Scientist: The surface this nanobody covers spans helices, strands and loops, mixing hydrophobic side chains with charged ones. It belongs to a RelE/StbE family mRNA interferase toxin from the Microgenomates group.

The target sequence is: MKIDFSPLCKKKLALLKTKNLALFNKTTKQLKLFQLQPDHPSLRLHKLSGKLEDTWSISITRAVRMVFYYRIVLKEKRAVFISIGTHDEVYK

The starting nanobody is: QLQLVESGGGLVQAGGSMRLSCAASRNFEIVIMGWHRQAPGKQRELVAKIMDRLTYYADSVKGRFTISRDNTKNTVYLQMNSLKVEDTAVYYCAASLSVEGIDYWGQGTQVTVSS

Predicted structure:
Amino acid sequence: MKIDFSPLCKKKLALLKTKNLALFNKTTKQLKLFQLQPDHPSLRLHKLSGKLEDTWSISITRAVRMVFYYRIVLKEKRAVFISIGTHDEVYK
Amino acid sequence: QLQLVESGGGLVQAGGSMRLSCAASRNFEIVIMGWHRQAPGKQRELVAKIMDRLTYYADSVKGRFTISRDNTKNTVYLQMNSLKVEDTAVYYCAASLSVEGIDYWGQGTQVTVSS
Repeated sequence: MKIDFSPLCKKKLALLKTKNLALFNKTTKQLKLFQLQPDHPSLRLHKLSGKLEDTWSISITRAVRMVFYYRIVLKEKRAVFISIGTHDEVYK
Repeated sequence: QLQLVESGGGLVQAGGSMRLSCAASRNFEIVIMGWHRQAPGKQRELVAKIMDRLTYYADSVKGRFTISRDNTKNTVYLQMNSLKVEDTAVYYCAASLSVEGIDYWGQGTQVTVSS
């Protein structure tokens, strides 16, 4: 699976690397797993319910998730990650 | 903490155009920015929202309104073309720190479309 990041998500990840390296390393590990095997059970990949259809979630830890949407570029599907945070920070 | 300041409202003739702006006071944590409106005697309704490159429009404004966001600022715009009397309302900027709910509202700007 090809991945990309929104400008906001890039800024959040840069801050995470400086403020919580352990969580940043776990995030990198889960993103690599998503690229290789997006259906891996530890990712808990699922579509989010609500008014923003086409939004999806993967797990970084039991408490931390990333949110993305799919985009088709030149007939290739990619996941564009837009946010990272706790369940309350992501879904609020 | 976070403040949203709308500008650009006022009086316009039917068929005319108007551009609303909303600036967030600070931060880069805003996931969704958008516009709602409330006409006299009606409930507040979603008009448009933007999340990264993903946009949404209410059916009543599709093809006439365009939402955009300045990538260098937490500023959102609503370009309103082919305005109708039915578009008369107070327009509120909204910001969400997550993919659900609305965390912050602006104080609103009046848009009045005269025939």

Colleague: Every structure and binding outcome here is a computed prediction, not a measurement. Numbering runs sequentially along each chain, without an antibody scheme.

Scientist: Should the candidate with binder mutations F28Y and V99F count as gaining binding?

Colleague: No, it is predicted to lose binding. Originally, F28 in CDR1 rests against target K11, while V99 in CDR3 meets target V67 and V90, with a backbone hydrogen bond to V90. The candidate cannot be placed reliably, so its contacts are unknown.

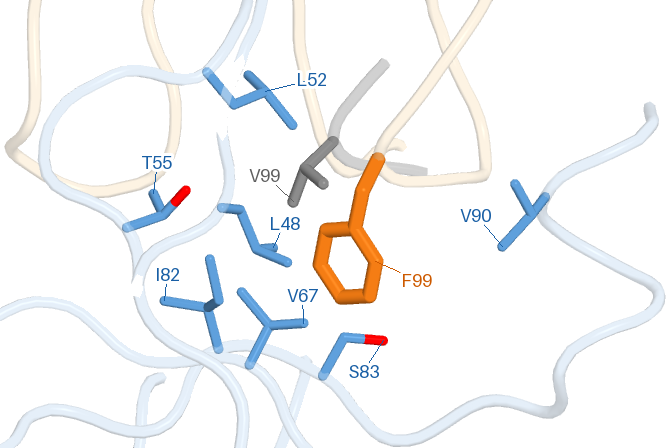
V99F near target V67 and V90, with the old side chain gray, the new orange and target residues blue. These views use one predicted model apiece and draw its polar contacts as dashes; the text follows the consensus of the predictions, so the two can differ.

Scientist: Does R53W in CDR2 make a better or worse binder?

Colleague: A worse one, as modelled. Binder R53 lies against target R71 despite their like charges. Tryptophan removes that repulsion, yet leaves the binding arrangement uncertain.

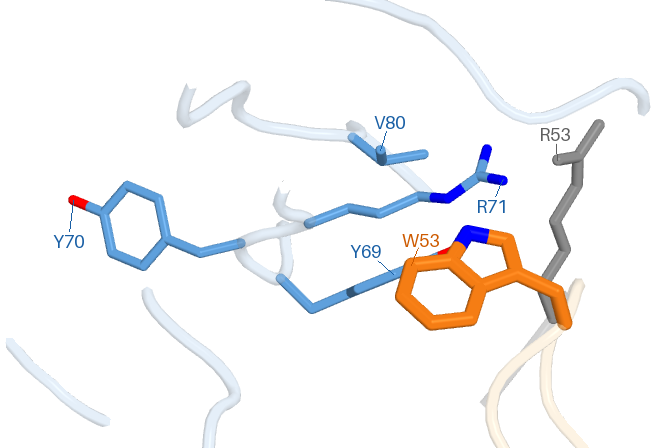
R53W laid onto the earlier pose, beside target Y69 and R71.

Scientist: True or false: E29D with Y56K changes binding very little.

Colleague: False; predicted binding improves, making this the working design. In CDR1, E29 brushes target L8 and K12, and D29 also grazes K11. In CDR2, Y56 has no stable partner, whereas K56 skims target K51 and L52. Such light contacts don't explain the gain, and neither mutation earns sole credit.

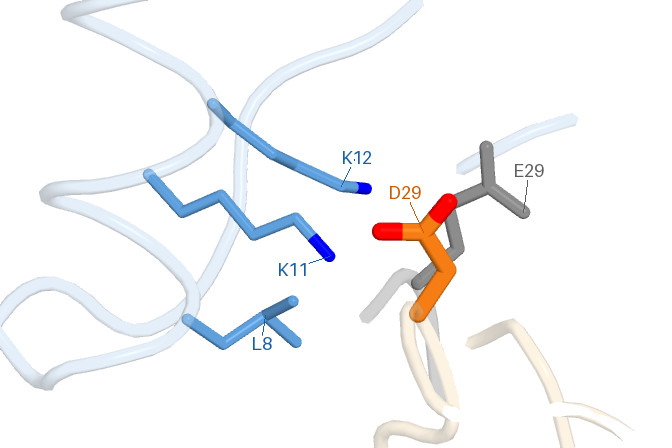
E29D beside target L8, K11 and K12.

Scientist: Is D29G with V99W a gain-of-binding candidate?

Colleague: No, it loses predicted binding, with no dependable placement. Binder V99 sits among target V67, V90 and Y91, where tryptophan may be too bulky, though glycine could also loosen CDR1.

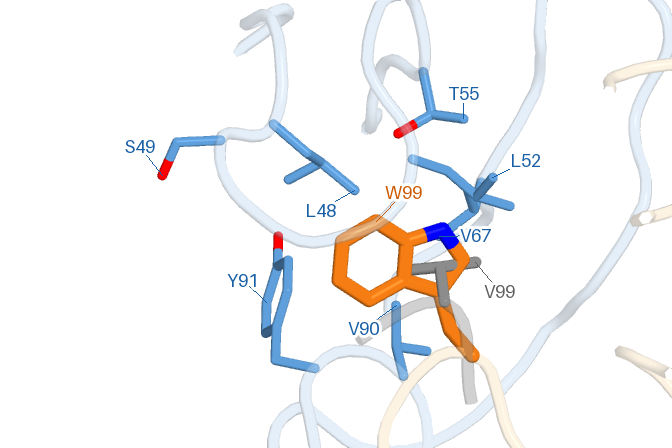
V99W among target V67, V90 and Y91.

Scientist: Is the binder better or worse with R53F and L97R?

Colleague: Worse, by prediction. Binder F53 still meets target R71, without charge repulsion, and adds a backbone hydrogen bond to Y69. Position 97 in CDR3 grazes target E89 either way. Binder K56 gains a salt bridge to target E53, while binder D52 loses target S6. These mixed changes leave the decline unexplained.

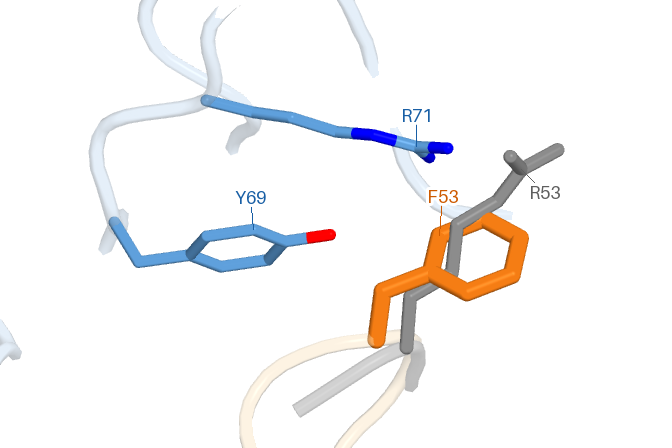
R53F beside target Y69 and R71.

Scientist: True or false: K56W with L97Q makes little difference.

Colleague: True, in the prediction, so neither is kept. Binder W56 gives up lysine's faint contact with target K51 and L52, and Q97 brushes target E89 as leucine does. Both positions appear peripheral here.

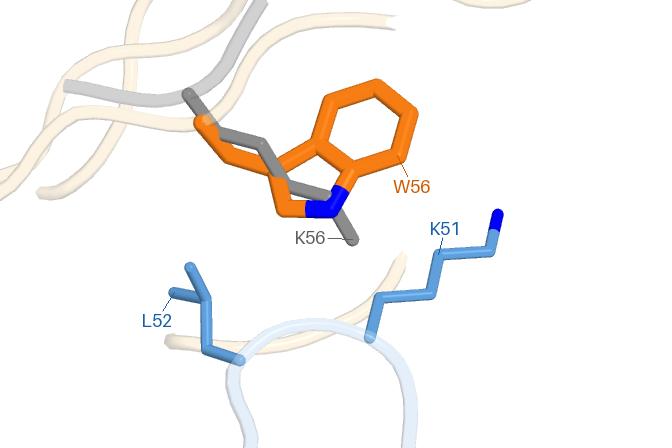
K56W near target K51 and L52.

Scientist: Does D52L in CDR2 gain binding?

Colleague: No, the predicted loss is large. Binder D52 nestles against target S6, Y69 and I82, hydrogen bonding to Y69. Leucine's side chain cannot make that bond, which may be why no convincing complex emerges.

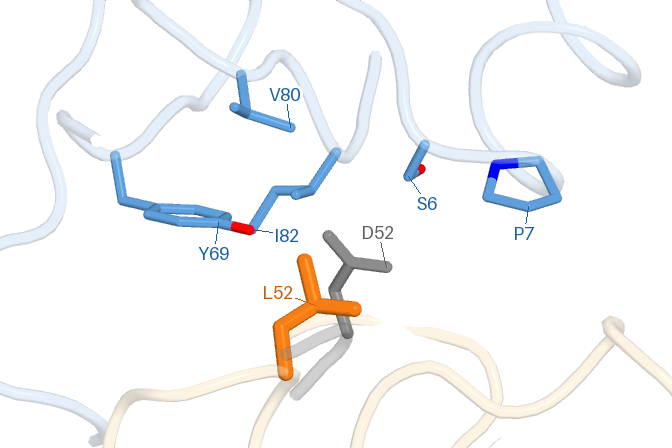
D52L among target S6, Y69 and I82.

Scientist: Do R53E and L54E together give a better or worse binder?

Colleague: Far worse, as computed, with no trustworthy pose. Binder R53 and L54 lean on target R71 and Y69 respectively. Glutamate might seem to complement R71, but two more acids beside binder D52 could disturb the loop or sacrifice hydrophobic contact.

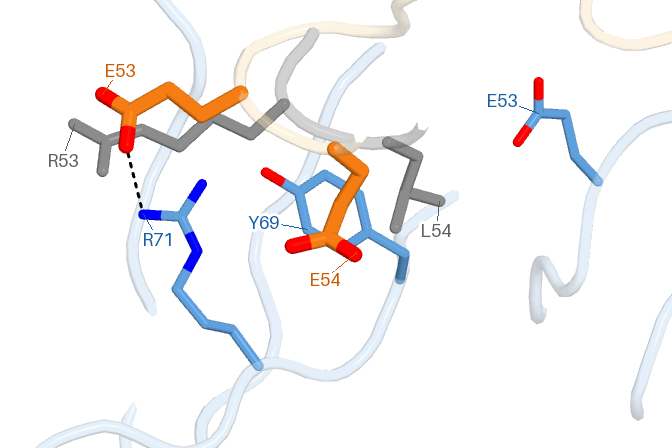
R53E and L54E near target E53, Y69 and R71.

Scientist: True or false: I32P with L54M hardly alters binding.

Colleague: False; predicted binding deteriorates sharply. I32 in CDR1 contacts target L52, and L54 contacts target Y69, but the new contacts are unresolved. Proline may distort the backbone, although methionine's share cannot be separated.

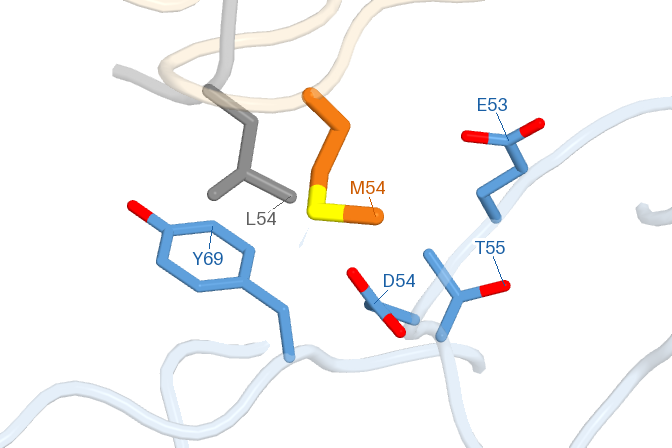
L54M near target E53, T55 and Y69.

Scientist: Should D52R be considered a gain?

Colleague: No, it is expected to bind far worse, and its placement is uncertain. A long, positive side chain replaces the short acid bonded to target Y69. As with leucine, this suggests the site needs aspartate's compact shape and hydrogen bond acceptor.

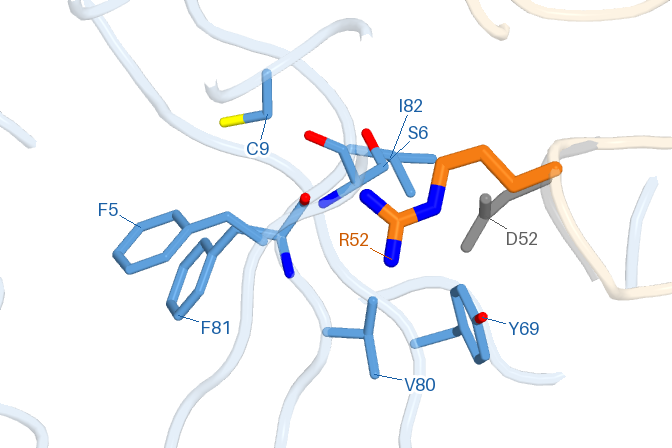
D52R laid onto the earlier pose, among target S6, Y69 and I82.

Scientist: Better or worse with F28S?

Colleague: Neither; predicted binding stays comparable, and F28 remains. Its ring only grazes target K11 in the working design, so serine loses little. Elsewhere, binder R53 and S98 gain hydrogen bonds to target Y69 and K92, and binder K56 pairs with target E53, without net benefit.

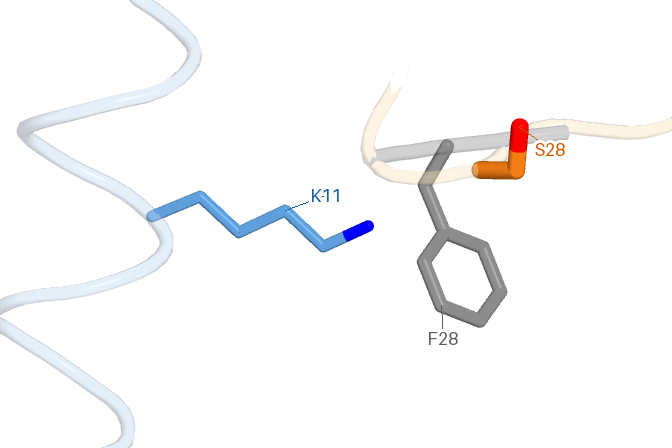
F28S near target K11.

Scientist: True or false: L54I with V99F leaves binding much the same.

Colleague: False; modelled binding deteriorates, and the pose is unclear. Isoleucine changes the branching against target Y69, while phenylalanine adds bulk where valine meets target V67, V90 and Y91. Either could spoil the fit.

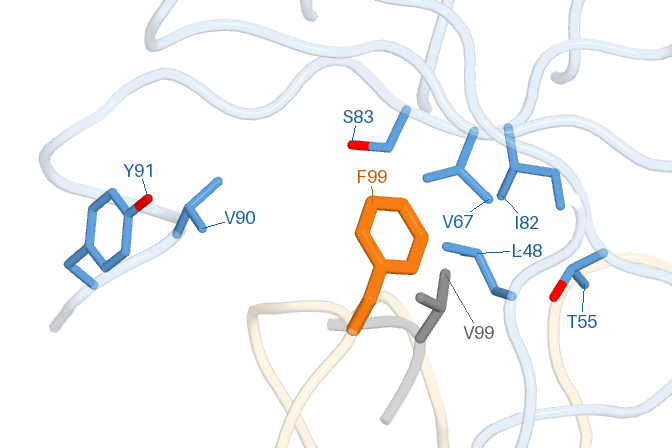
V99F among target V67, V90 and Y91.

Scientist: Does D29Y with L54F gain binding?

Colleague: No, predicted binding falls steeply, with no reliable arrangement. Rings replace an acid near target K11 and K12 and a leucine against target Y69. Lost charge attraction and crowding are both plausible.

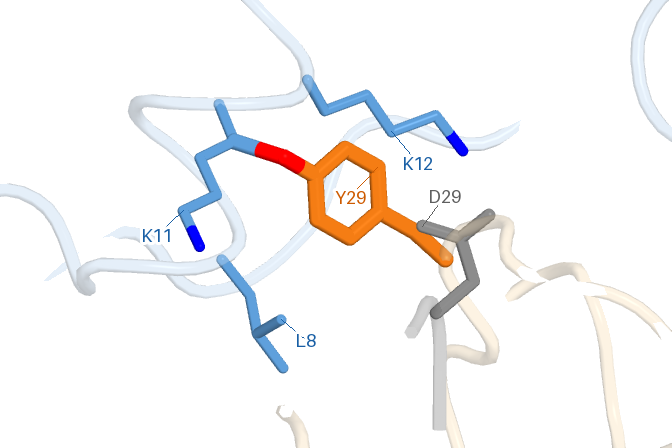
D29Y beside target L8, K11 and K12.

Scientist: Is L54W alone better or worse?

Colleague: Worse, in the prediction. Its contacts cannot be assigned, but this isolates position 54. Since every replacement there accompanies a decline, leucine's particular shape probably suits target Y69.

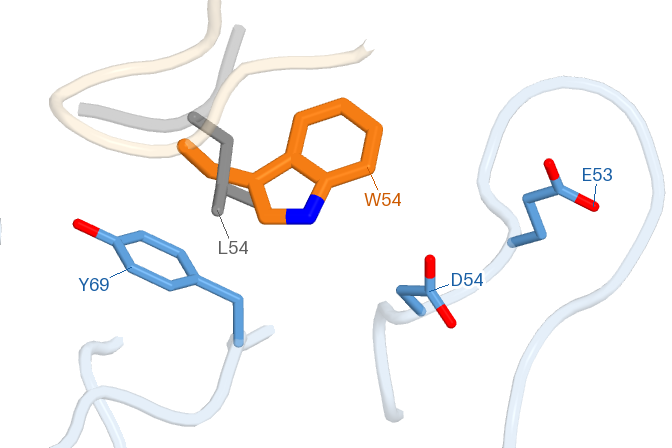
L54W near target E53, D54 and Y69.

Scientist: True or false: S98A in CDR3 changes binding very little.

Colleague: True, as computed, so S98 stays. Serine lies along target V90, Y91 and K92, and alanine retains the latter two. The hydroxyl seems dispensable.

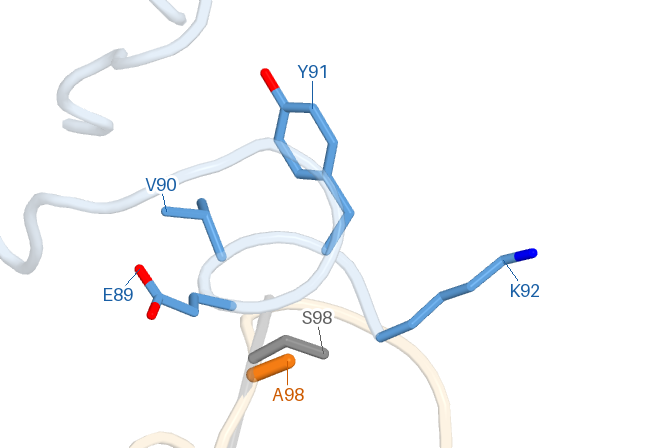
S98A alongside target V90, Y91 and K92.

Scientist: Is G101K in CDR3 a gain-of-binding mutation?

Colleague: Yes, it gains predicted binding and joins the working design. Glycine has no lasting contact, and lysine merely brushes target L52. However, binder K49 trades packing against target L52 for a hydrogen bond to its backbone and a salt bridge with target E53. Binder M51 and S98 release target L52 and V90 respectively. The benefit may be indirect, through this rearrangement.

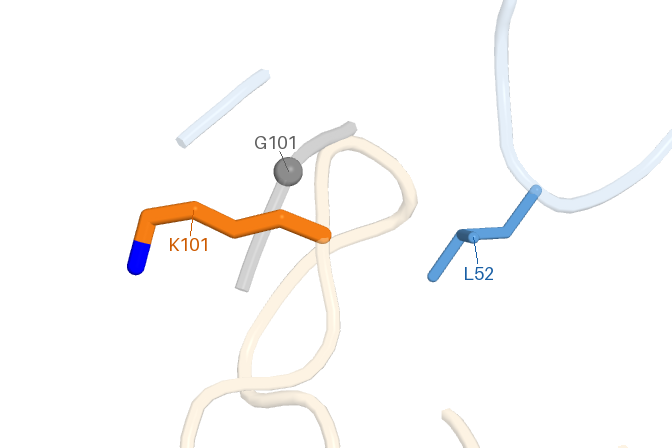
G101K near target L52.

Scientist: Does S96R, also in CDR3, make the binder better or worse?

Colleague: Far worse, by prediction. Serine lightly touches target L52, whereas arginine skims target K51, a like charge. Binder V99 gains contact with target L52 and V90, but binder I32 loses L52, and binder K49 loses its hydrogen bond there and its packing against target E53. Arginine may be displacing those neighbours.

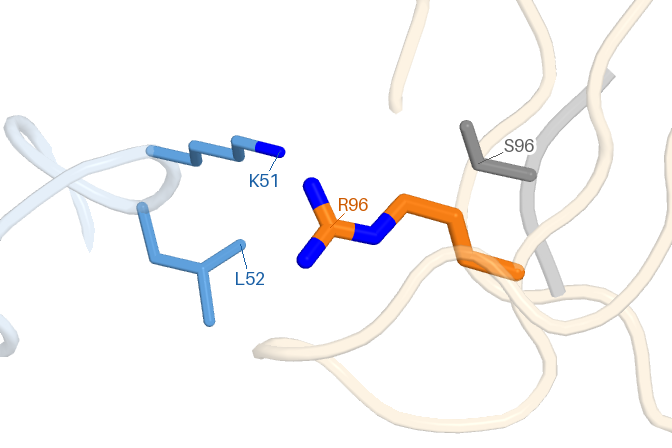
S96R near target K51 and L52.

Scientist: True or false: E100S has little effect on binding.

Colleague: False; predicted binding improves, and the mutation is kept. E100 in CDR3 lies against target K51, Y91 and K92, forming a salt bridge with K51. Serine instead hydrogen bonds to K51 and the Y91 backbone, suggesting that a small polar group fits better.

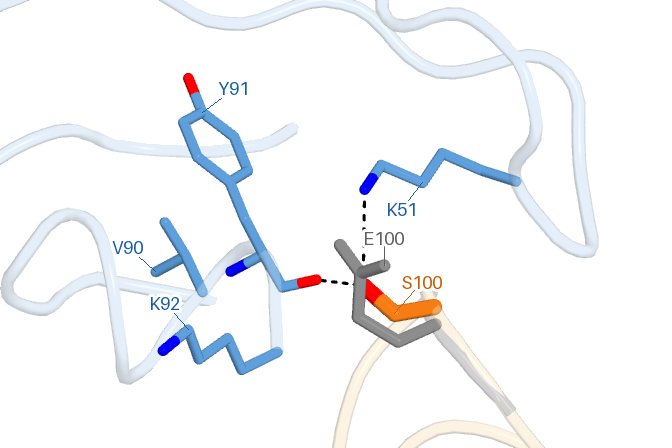
E100S among target K51, Y91 and K92.

Scientist: Which design comes out best overall?

Colleague: The one carrying E29D, Y56K, G101K and E100S. It is predicted to bind far better than the start, with moderate confidence in its interface.

Its sequence is: QLQLVESGGGLVQAGGSMRLSCAASRNFDIVIMGWHRQAPGKQRELVAKIMDRLTKYADSVKGRFTISRDNTKNTVYLQMNSLKVEDTAVYYCAASLSVSKIDYWGQGTQVTVSS

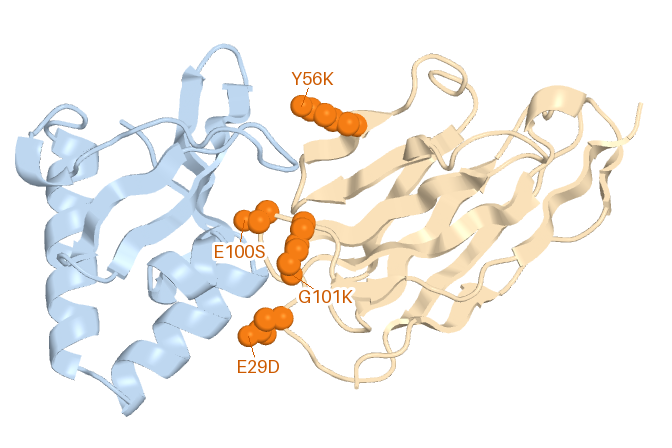
The final complex, with the target pale blue, the binder pale orange and side chains changed from the start as orange spheres.

Scientist: What does this target want from a binder?

Colleague: The predictions favor a CDR2 fitted around target Y69, with binder D52 accepting a hydrogen bond, M51 and L54 supplying hydrophobic contact, and R53 retained despite neighbouring target R71. Binder I32 covers target L52. Complementary charges surround this core: binder K49 and K56 pair with target E53, and binder D29 with target K11.

In CDR3, they favor a small polar residue at 100 and lysine at 101. Binder V99 ends up against target K51, with its backbone bonded to target L52 rather than V90, so its exact seat is less certain. Binder positions 28 and 98 tolerate smaller side chains.

The predictions argue against leucine or arginine at binder position 52, tryptophan at 53 or 54, and arginine at 96. Aromatics at 99, proline at 32 and acids at 53 and 54 also look unfavorable, though that evidence comes only from paired mutations.